Student: The target is the transcription regulator TrmB N-terminal domain-containing protein from the Parcubacteria group.

Target sequence: MVVEQLLTIGLSQGESEVYLASLQLGYASVQQIADKAVINRTTAYSYIKNLIAKGLISTEEKVGKQYFIAEKPERLKYFWKKQEEEVKRRKESLDNIMPELESLYNLASGRPSVKLYDINQLDLARDYIVKKRSNNLFNIFNYEHYKGFISKAHVSSLIDSTLNFKALYIAENKVLDRKLHDFIGEDKFALKYLPYNRFNALCEILIADDEIYISRESEMLIINDVVFAKTLQILFHSMWEWAEDF

Starting minibinder: SYEEFLEAAEELAEEMREAKRSGKEDELSEMSKEELRTLIDYYAENYEAFNDETVKKLKEMFGV

Predicted structure:
Amino acid sequence: MVVEQLLTIGLSQGESEVYLASLQLGYASVQQIADKAVINRTTAYSYIKNLIAKGLISTEEKVGKQYFIAEKPERLKYFWKKQEEEVKRRKESLDNIMPELESLYNLASGRPSVKLYDINQLDLARDYIVKKRSNNLFNIFNYEHYKGFISKAHVSSLIDSTLNFKALYIAENKVLDRKLHDFIGEDKFALKYLPYNRFNALCEILIADDEIYISRESEMLIINDVVFAKTLQILFHSMWEWAEDF
Amino acid sequence: SYEEFLEAAEELAEEMREAKRSGKEDELSEMSKEELRTLIDYYAENYEAFNDETVKKLKEMFGV
Repeated sequence: MVVEQLLTIGLSQGESEVYLASLQLGYASVQQIADKAVINRTTAYSYIKNLIAKGLISTEEKVGKQYFIAEKPERLKYFWKKQEEEVKRRKESLDNIMPELESLYNLASGRPSVKLYDINQLDLARDYIVKKRSNNLFNIFNYEHYKGFISKAHVSSLIDSTLNFKALYIAENKVLDRKLHDFIGEDKFALKYLPYNRFNALCEILIADDEIYISRESEMLIINDVVFAKTLQILFHSMWEWAEDF
Repeated sequence: SYEEFLEAAEELAEEMREAKRSGKEDELSEMSKEELRTLIDYYAENYEAFNDETVKKLKEMFGV
């Protein structure tokens, strides 16, 4: 019963049995612990080393002989807290690589995927777009719906992240937002104007090679599909030919 | 099929060029919406990832 509970805390069977033997003895040589736990000396010493590393047993030497001291059982709470922190860090590490893993999966499987992000995840999705290092970024945005979300820092990051960035600025009038003035003439960035009667989508569309990011206010859809992306790219380039320089 | 969608997109591109040459620019939005609607509907029929909620959101976003 106690051994089973120690297993759930994260000790192995042998570690649990040795720990209980050490607790019952309090202060003991390796041979005394081995005898109590009914295992050989070498096996006992291996488990004792693991328990020392976990902070559950300490050691001291007296007159050239090594003794082992069971720490207060309260140290199990500290051990569990460290396990919990480690699990949290592992989850964070997995979350950080998830976009890359999904990209590799979609490449191999050929199946389209669609994932919805909300406002709490928008910065993470934007950071992924920059880190992806796409060869081409094609952007279509409805200015009336996006004028409050334009960020100089984000635009600069996108320009730096790619080889070619083209944007269609869809607006009622051919008047460039002041936040975008500094980017006119950038080597890797081109911006063209379309009036609303040519295309009036209620979103921002970003095509980063084979990935499509469609965002509105507080949400973003990410579509991973080669054919969907190619179809949108053809549409983009047709509109680009029609579009006006600023 | 994929090939059919790529052919339709190339045909749309040609139609858009013809509209530019003939000064029929007020038709471009509807031509683009028709292609987007067809694309979304095909994916909704063929891929579980494009569920009813996702399709509704896409159509709202594209204005289709």

Tutor: Every effect here comes from comparing modelled interfaces, so both structures and outcomes are predictions, not measurements.

Student: The first swap in the binder is S32I. Ser32, in helix 2, rests against the target's Phe199. What happens?

Tutor: It is a predicted gain, and this mutant becomes the reference, the design on which further swaps are made and judged. Ile32 keeps Phe199 and also reaches the target's Met239. A larger, nonpolar side chain probably suits these two greasy neighbours better than a small hydroxyl does.

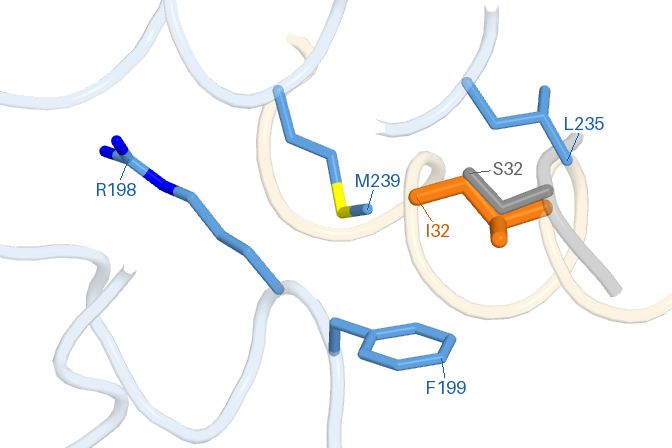
S32I beside target Phe199, Leu235 and Met239, with the old side chain in gray, the new one in orange and target residues in blue. The close-ups each come from a single predicted structure, whose polar contacts are dashed; some don't hold up in repeat predictions, and the text doesn't count them.

Student: One turn along the helix, Leu36 lies against target Phe199 and Leu235. What about L36E?

Tutor: It ranks far worse. The binder no longer has a reliable placement, so there are no new contacts to read. The likely cost is forcing a charge into a hydrophobic patch.

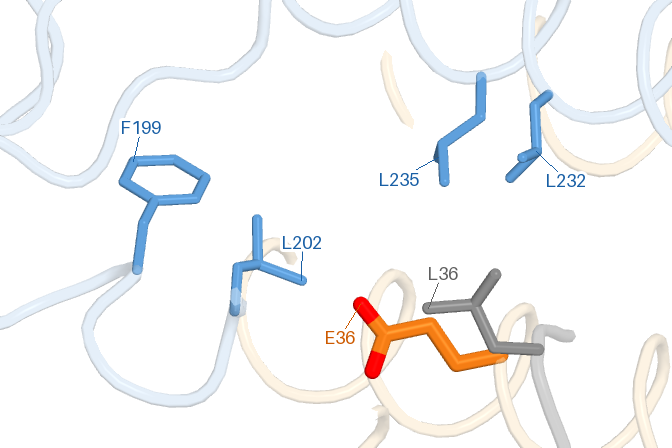
L36E with target Phe199, Leu202, Leu232 and Leu235.

Student: Ser29, also in helix 2, touches target Arg198, shares a backbone hydrogen bond with it, and hydrogen-bonds to target Asn200. How does S29N fare?

Tutor: It is predicted to improve binding and joins S32I in the reference. Asn29 keeps those interactions, adds a hydrogen bond to the backbone of Asn200 and touches target Phe199. Its longer amide seems well matched to this loop, although contacts shift elsewhere too, including a lost salt bridge from binder Glu25 to Arg198.

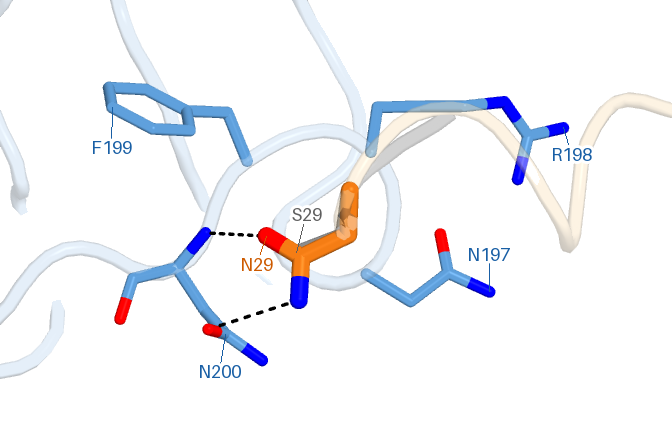
S29N alongside target Asn197, Arg198, Phe199 and Asn200.

Student: R17K/N29S returns that loop-binding asparagine to serine and changes Arg17 in helix 1, which forms a salt bridge with target Glu241. What is the result?

Tutor: A predicted loss. Lys17 still pairs with Glu241, while Ser29 holds target Arg198 but lacks the links to Phe199 and Asn200. That points toward position 29, though this pair alone cannot separate the swaps.

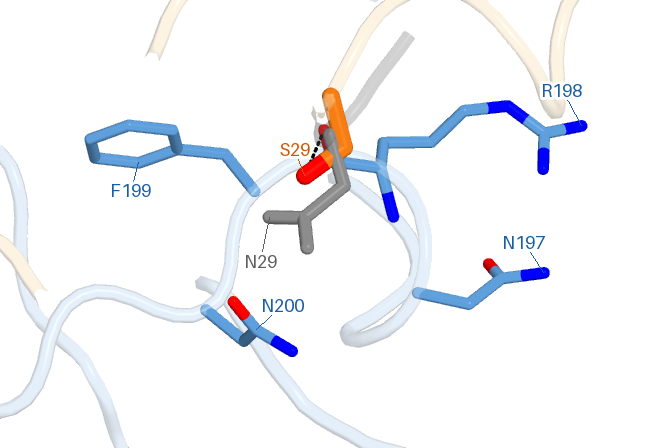
N29S alongside target Asn197, Arg198, Phe199 and Asn200.

Student: And R17K by itself, changing only the partner of target Glu241?

Tutor: It ranks about the same, so Arg17 stays. Here Lys17 makes no lasting contact with the target, which suggests that the salt bridge is dispensable and that N29S caused the previous loss.

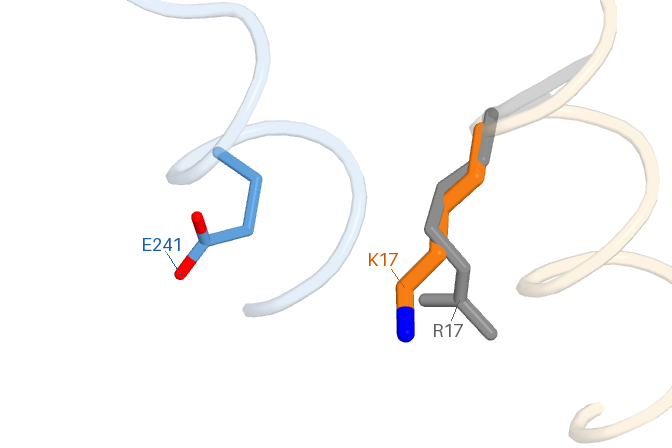
R17K near target Glu241.

Student: L36A/Y43N changes two residues in helix 2. Leu36 sits on target Phe199 and Leu235. Tyr43 lies against target Pro112, Asp225 and Phe228, hydrogen-bonding to Asp225 and the backbone of Phe228. How does it rank?

Tutor: Far worse than the reference. Ala36 has no stable contact, and Asn43 only grazes Asp225 and Phe228. Both replacements look too short to cover the original surface, but their shares of the loss are unknown.

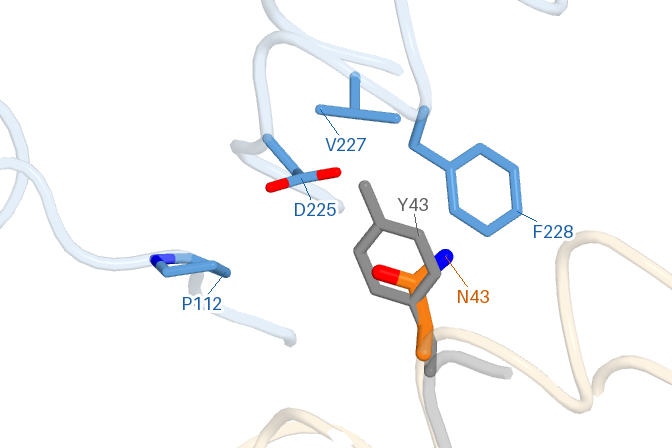
Y43N with target Pro112, Asp225, Val227 and Phe228.

Student: Asp52, in helix 3, has no consistent contact with the target. Does D52G matter?

Tutor: The prediction is essentially unchanged, and the swap is not kept. Gly52 does not engage the target either. Glycine can loosen a helix, but no such cost shows here.

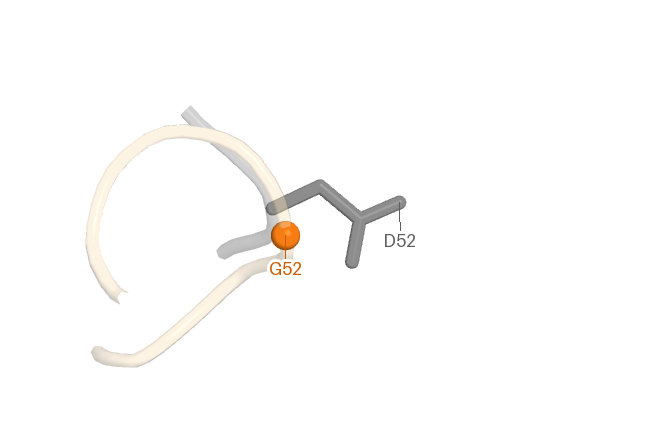
D52G, with no target residue close enough to draw.

Student: Next is A13Q/F62V. Ala13 in helix 1 brushes target Ile234 and Ser238, while Phe62 in helix 3 nestles against target Cys203, Ile205 and Ile214.

Tutor: This mutant comes out about level, leaving the reference as it is. Gln13 meets Ser238 and hydrogen-bonds to it, whereas Val62 only skims target Ala201, Cys203 and Ile205. A gain at one site may offset a loss at the other, or both may matter little.

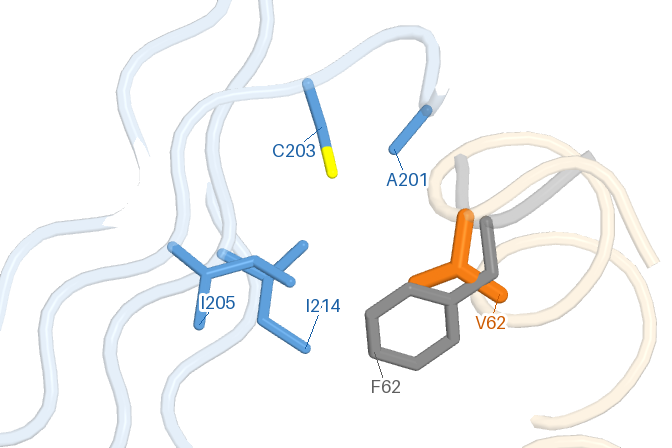
F62V with target Ala201, Cys203, Ile205 and Ile214.

Student: What about N29E? Asn29 touches target Arg198 and Phe199, with hydrogen bonds to Arg198 and Asn200.

Tutor: That is predicted to impair binding severely. Glu29 still touches Arg198 and Phe199, but the hydrogen bonds vanish, even the one between backbones, and no salt bridge to Arg198 appears. Glutamate's side chain is longer and cannot donate a hydrogen bond, so it probably fits this loop less well than either asparagine or serine.

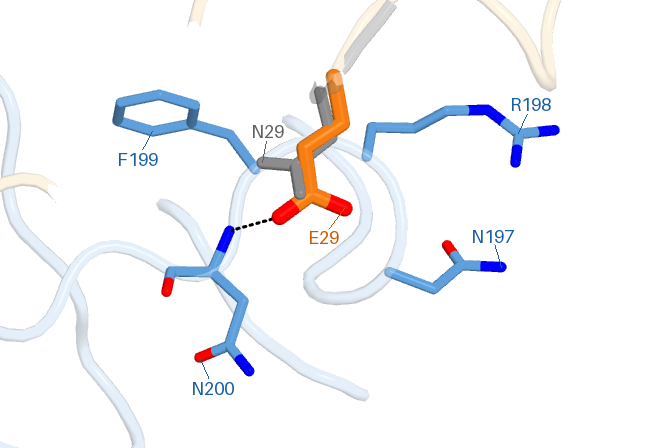
N29E alongside target Asn197, Arg198, Phe199 and Asn200.

Student: Leu58 in helix 3 leans on Leu221 and Ile223, in a target strand. What does L58E do?

Tutor: It brings a large predicted loss, with no trustworthy arrangement of the complex. Those two hydrocarbon side chains presumably offer a carboxylate nothing in return for the water it would have to shed.

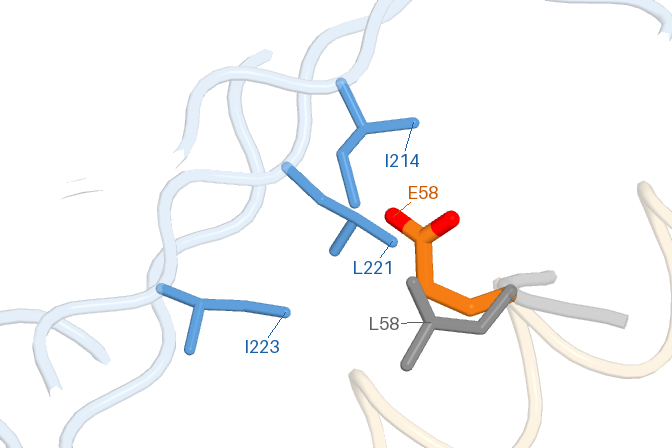
L58E, laid onto the earlier design's pose, with target Ile214, Leu221 and Ile223.

Student: Ile32 now contacts target Phe199 and Met239. How does I32D compare?

Tutor: It ranks far worse, and the binder's position becomes uncertain. Isoleucine beats serine here and aspartate does badly, consistent with a site that rewards nonpolar bulk and resists a buried charge.

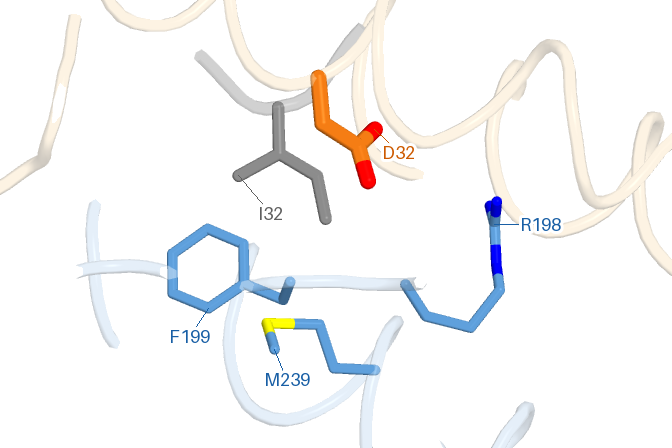
I32D beside target Arg198, Phe199 and Met239.

Student: Glu60 in helix 3 makes a salt bridge with target Arg216. What follows from E60Q?

Tutor: No appreciable change is predicted, and Glu60 remains. The neutral Gln60 has only slight contact with target Leu202 and Arg216. The bridge apparently adds little, as is common when water competes for the charges.

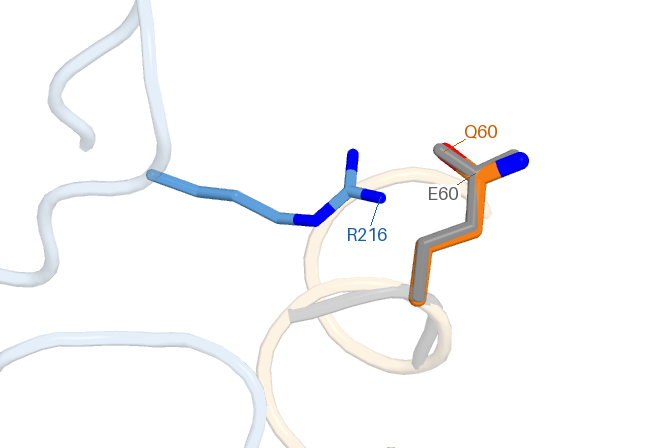
E60Q near target Arg216.

Student: L28D/L36F alters helix 2 twice. Leu28 rests on target Arg198 and Trp242, and Leu36 on Phe199 and Leu235. What comes of it?

Tutor: A large predicted loss. Asp28 gains a salt bridge to Arg198 but leaves Trp242, while Phe36 keeps leucine's partners and adds target Leu232. Binder Met16 and Lys20 also lose hydrogen bonds to target Trp242 and Glu241, respectively. Uncovering the tryptophan or crowding in a phenyl ring could each be responsible, and the new contacts do not make up for it.

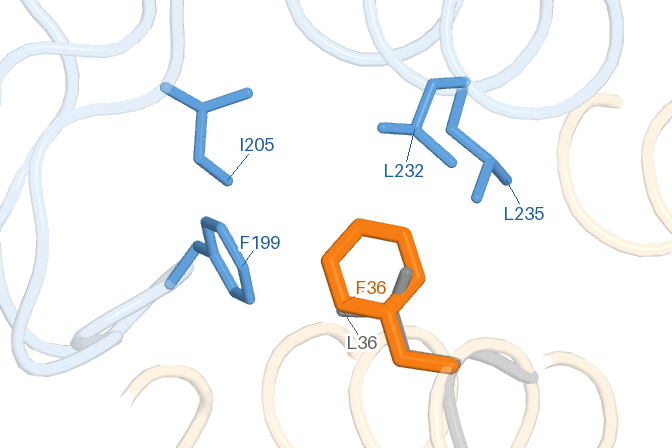
L36F with target Phe199, Ile205, Leu232 and Leu235.

Student: Ala49, in the loop after helix 2, just brushes target Pro112 and Val114. And A49L?

Tutor: It roughly ties with the reference and is left behind. Leu49 makes only glancing contact with Pro112, Ser113 and Val114 on the target, so the extra bulk seems to find no pocket.

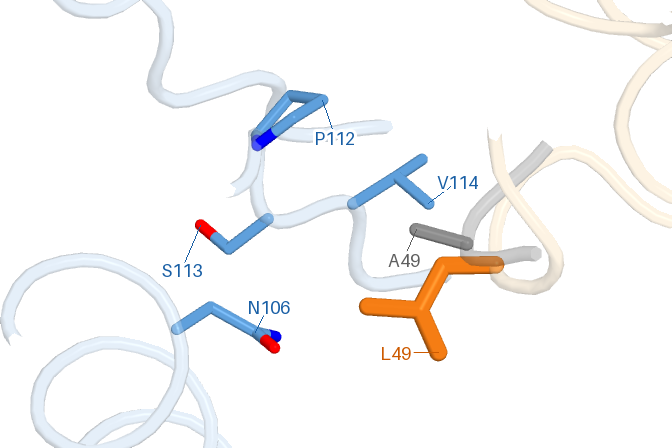
A49L near target Asn106, Pro112, Ser113 and Val114.

Student: L36S is a single swap of the leucine that covers target Phe199 and Leu235. Where does it land?

Tutor: It ranks worse, though by less than L36E did in its comparison. Ser36 has no persistent contact with the target. This suggests that losing leucine's packing is costly in itself, and that a charge adds a further penalty.

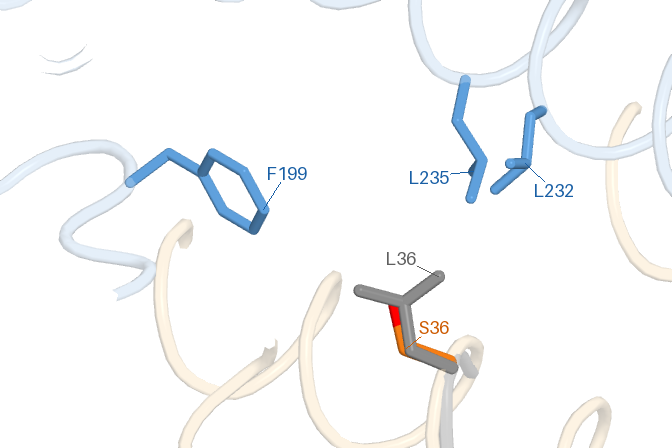
L36S with target Phe199, Leu232 and Leu235.

Student: Then there is F5L/T54V. Phe5 in helix 1 lies against target Val227, and Thr54 in helix 3 lightly touches target Val114 and Leu221.

Tutor: The pair is predicted to improve binding, and both swaps enter the reference. Val54 settles against Val114. Leu5 only grazes target Val227 and Thr231, but binder Leu6 now reaches Val227. Trading threonine's hydroxyl for a methyl plausibly suits the nonpolar strand, though neither swap can be credited alone.

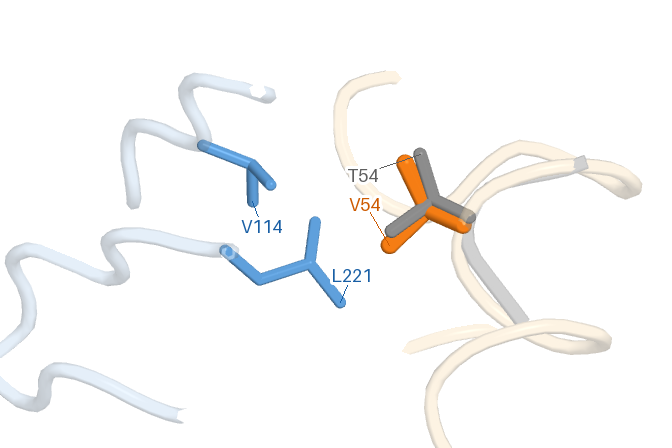
T54V beside target Val114 and Leu221.

Student: What about A9K/Y47W? Ala9 in helix 1 touches target Ile234, and Tyr47, in the loop after helix 2, sits on target Pro112.

Tutor: It is a predicted loss, so neither is kept. Lys9 contacts target Thr231 and Ile234, and Trp47 contacts target Arg111 and Pro112. Both touch more than before, so their contacts do not explain the result.

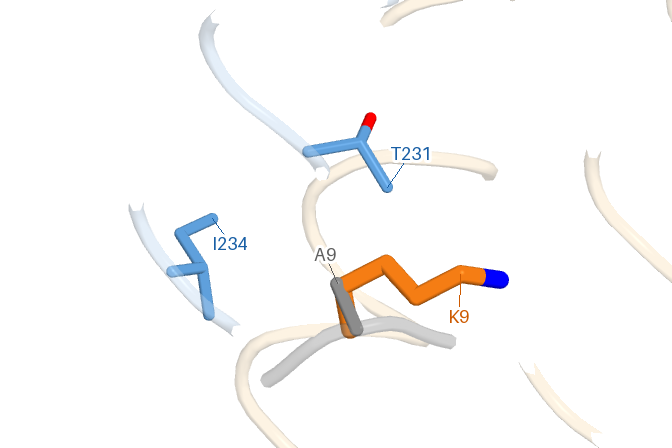
A9K beside target Thr231 and Ile234.

Student: Which design comes out best overall?

Tutor: The one carrying F5L/S29N/S32I/T54V. It ranks far better than the start, and its interface is predicted with confidence.

Final sequence: SYEELLEAAEELAEEMREAKRSGKEDELNEMIKEELRTLIDYYAENYEAFNDEVVKKLKEMFGV

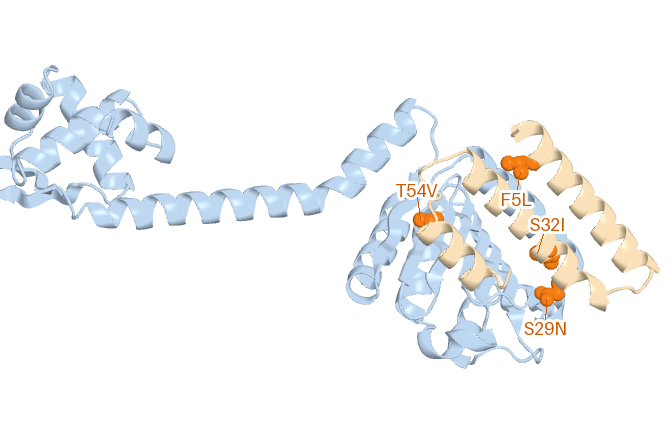
The final complex, with the target in pale blue, the binder in pale orange and the side chains changed by F5L/S29N/S32I/T54V as orange spheres.

Student: So what does this target want from a binder?

Tutor: The predictions favor nonpolar side chains on two hydrophobic patches: binder Ile32 and Leu36 over target Phe199, Leu235 and Met239, and binder Leu58 over target Leu221 and Ile223. Beside the first patch, they favor asparagine at position 29, hydrogen-bonding to target Arg198 and Asn200.

Support for the binder's Leu28, Tyr43, Leu5 and Val54 is less direct, because it comes from paired swaps, as does the case for keeping Ala9 and Tyr47. Binder Phe50 and Met61 make broad contacts in the model but are untested. The salt bridges from binder positions 17 and 60 appear optional, and positions 49 and 52 tolerate the swaps tried.

Above all, the predictions argue against acidic side chains at binder positions 29, 32, 36 and 58, and against trading Leu36 for a small residue.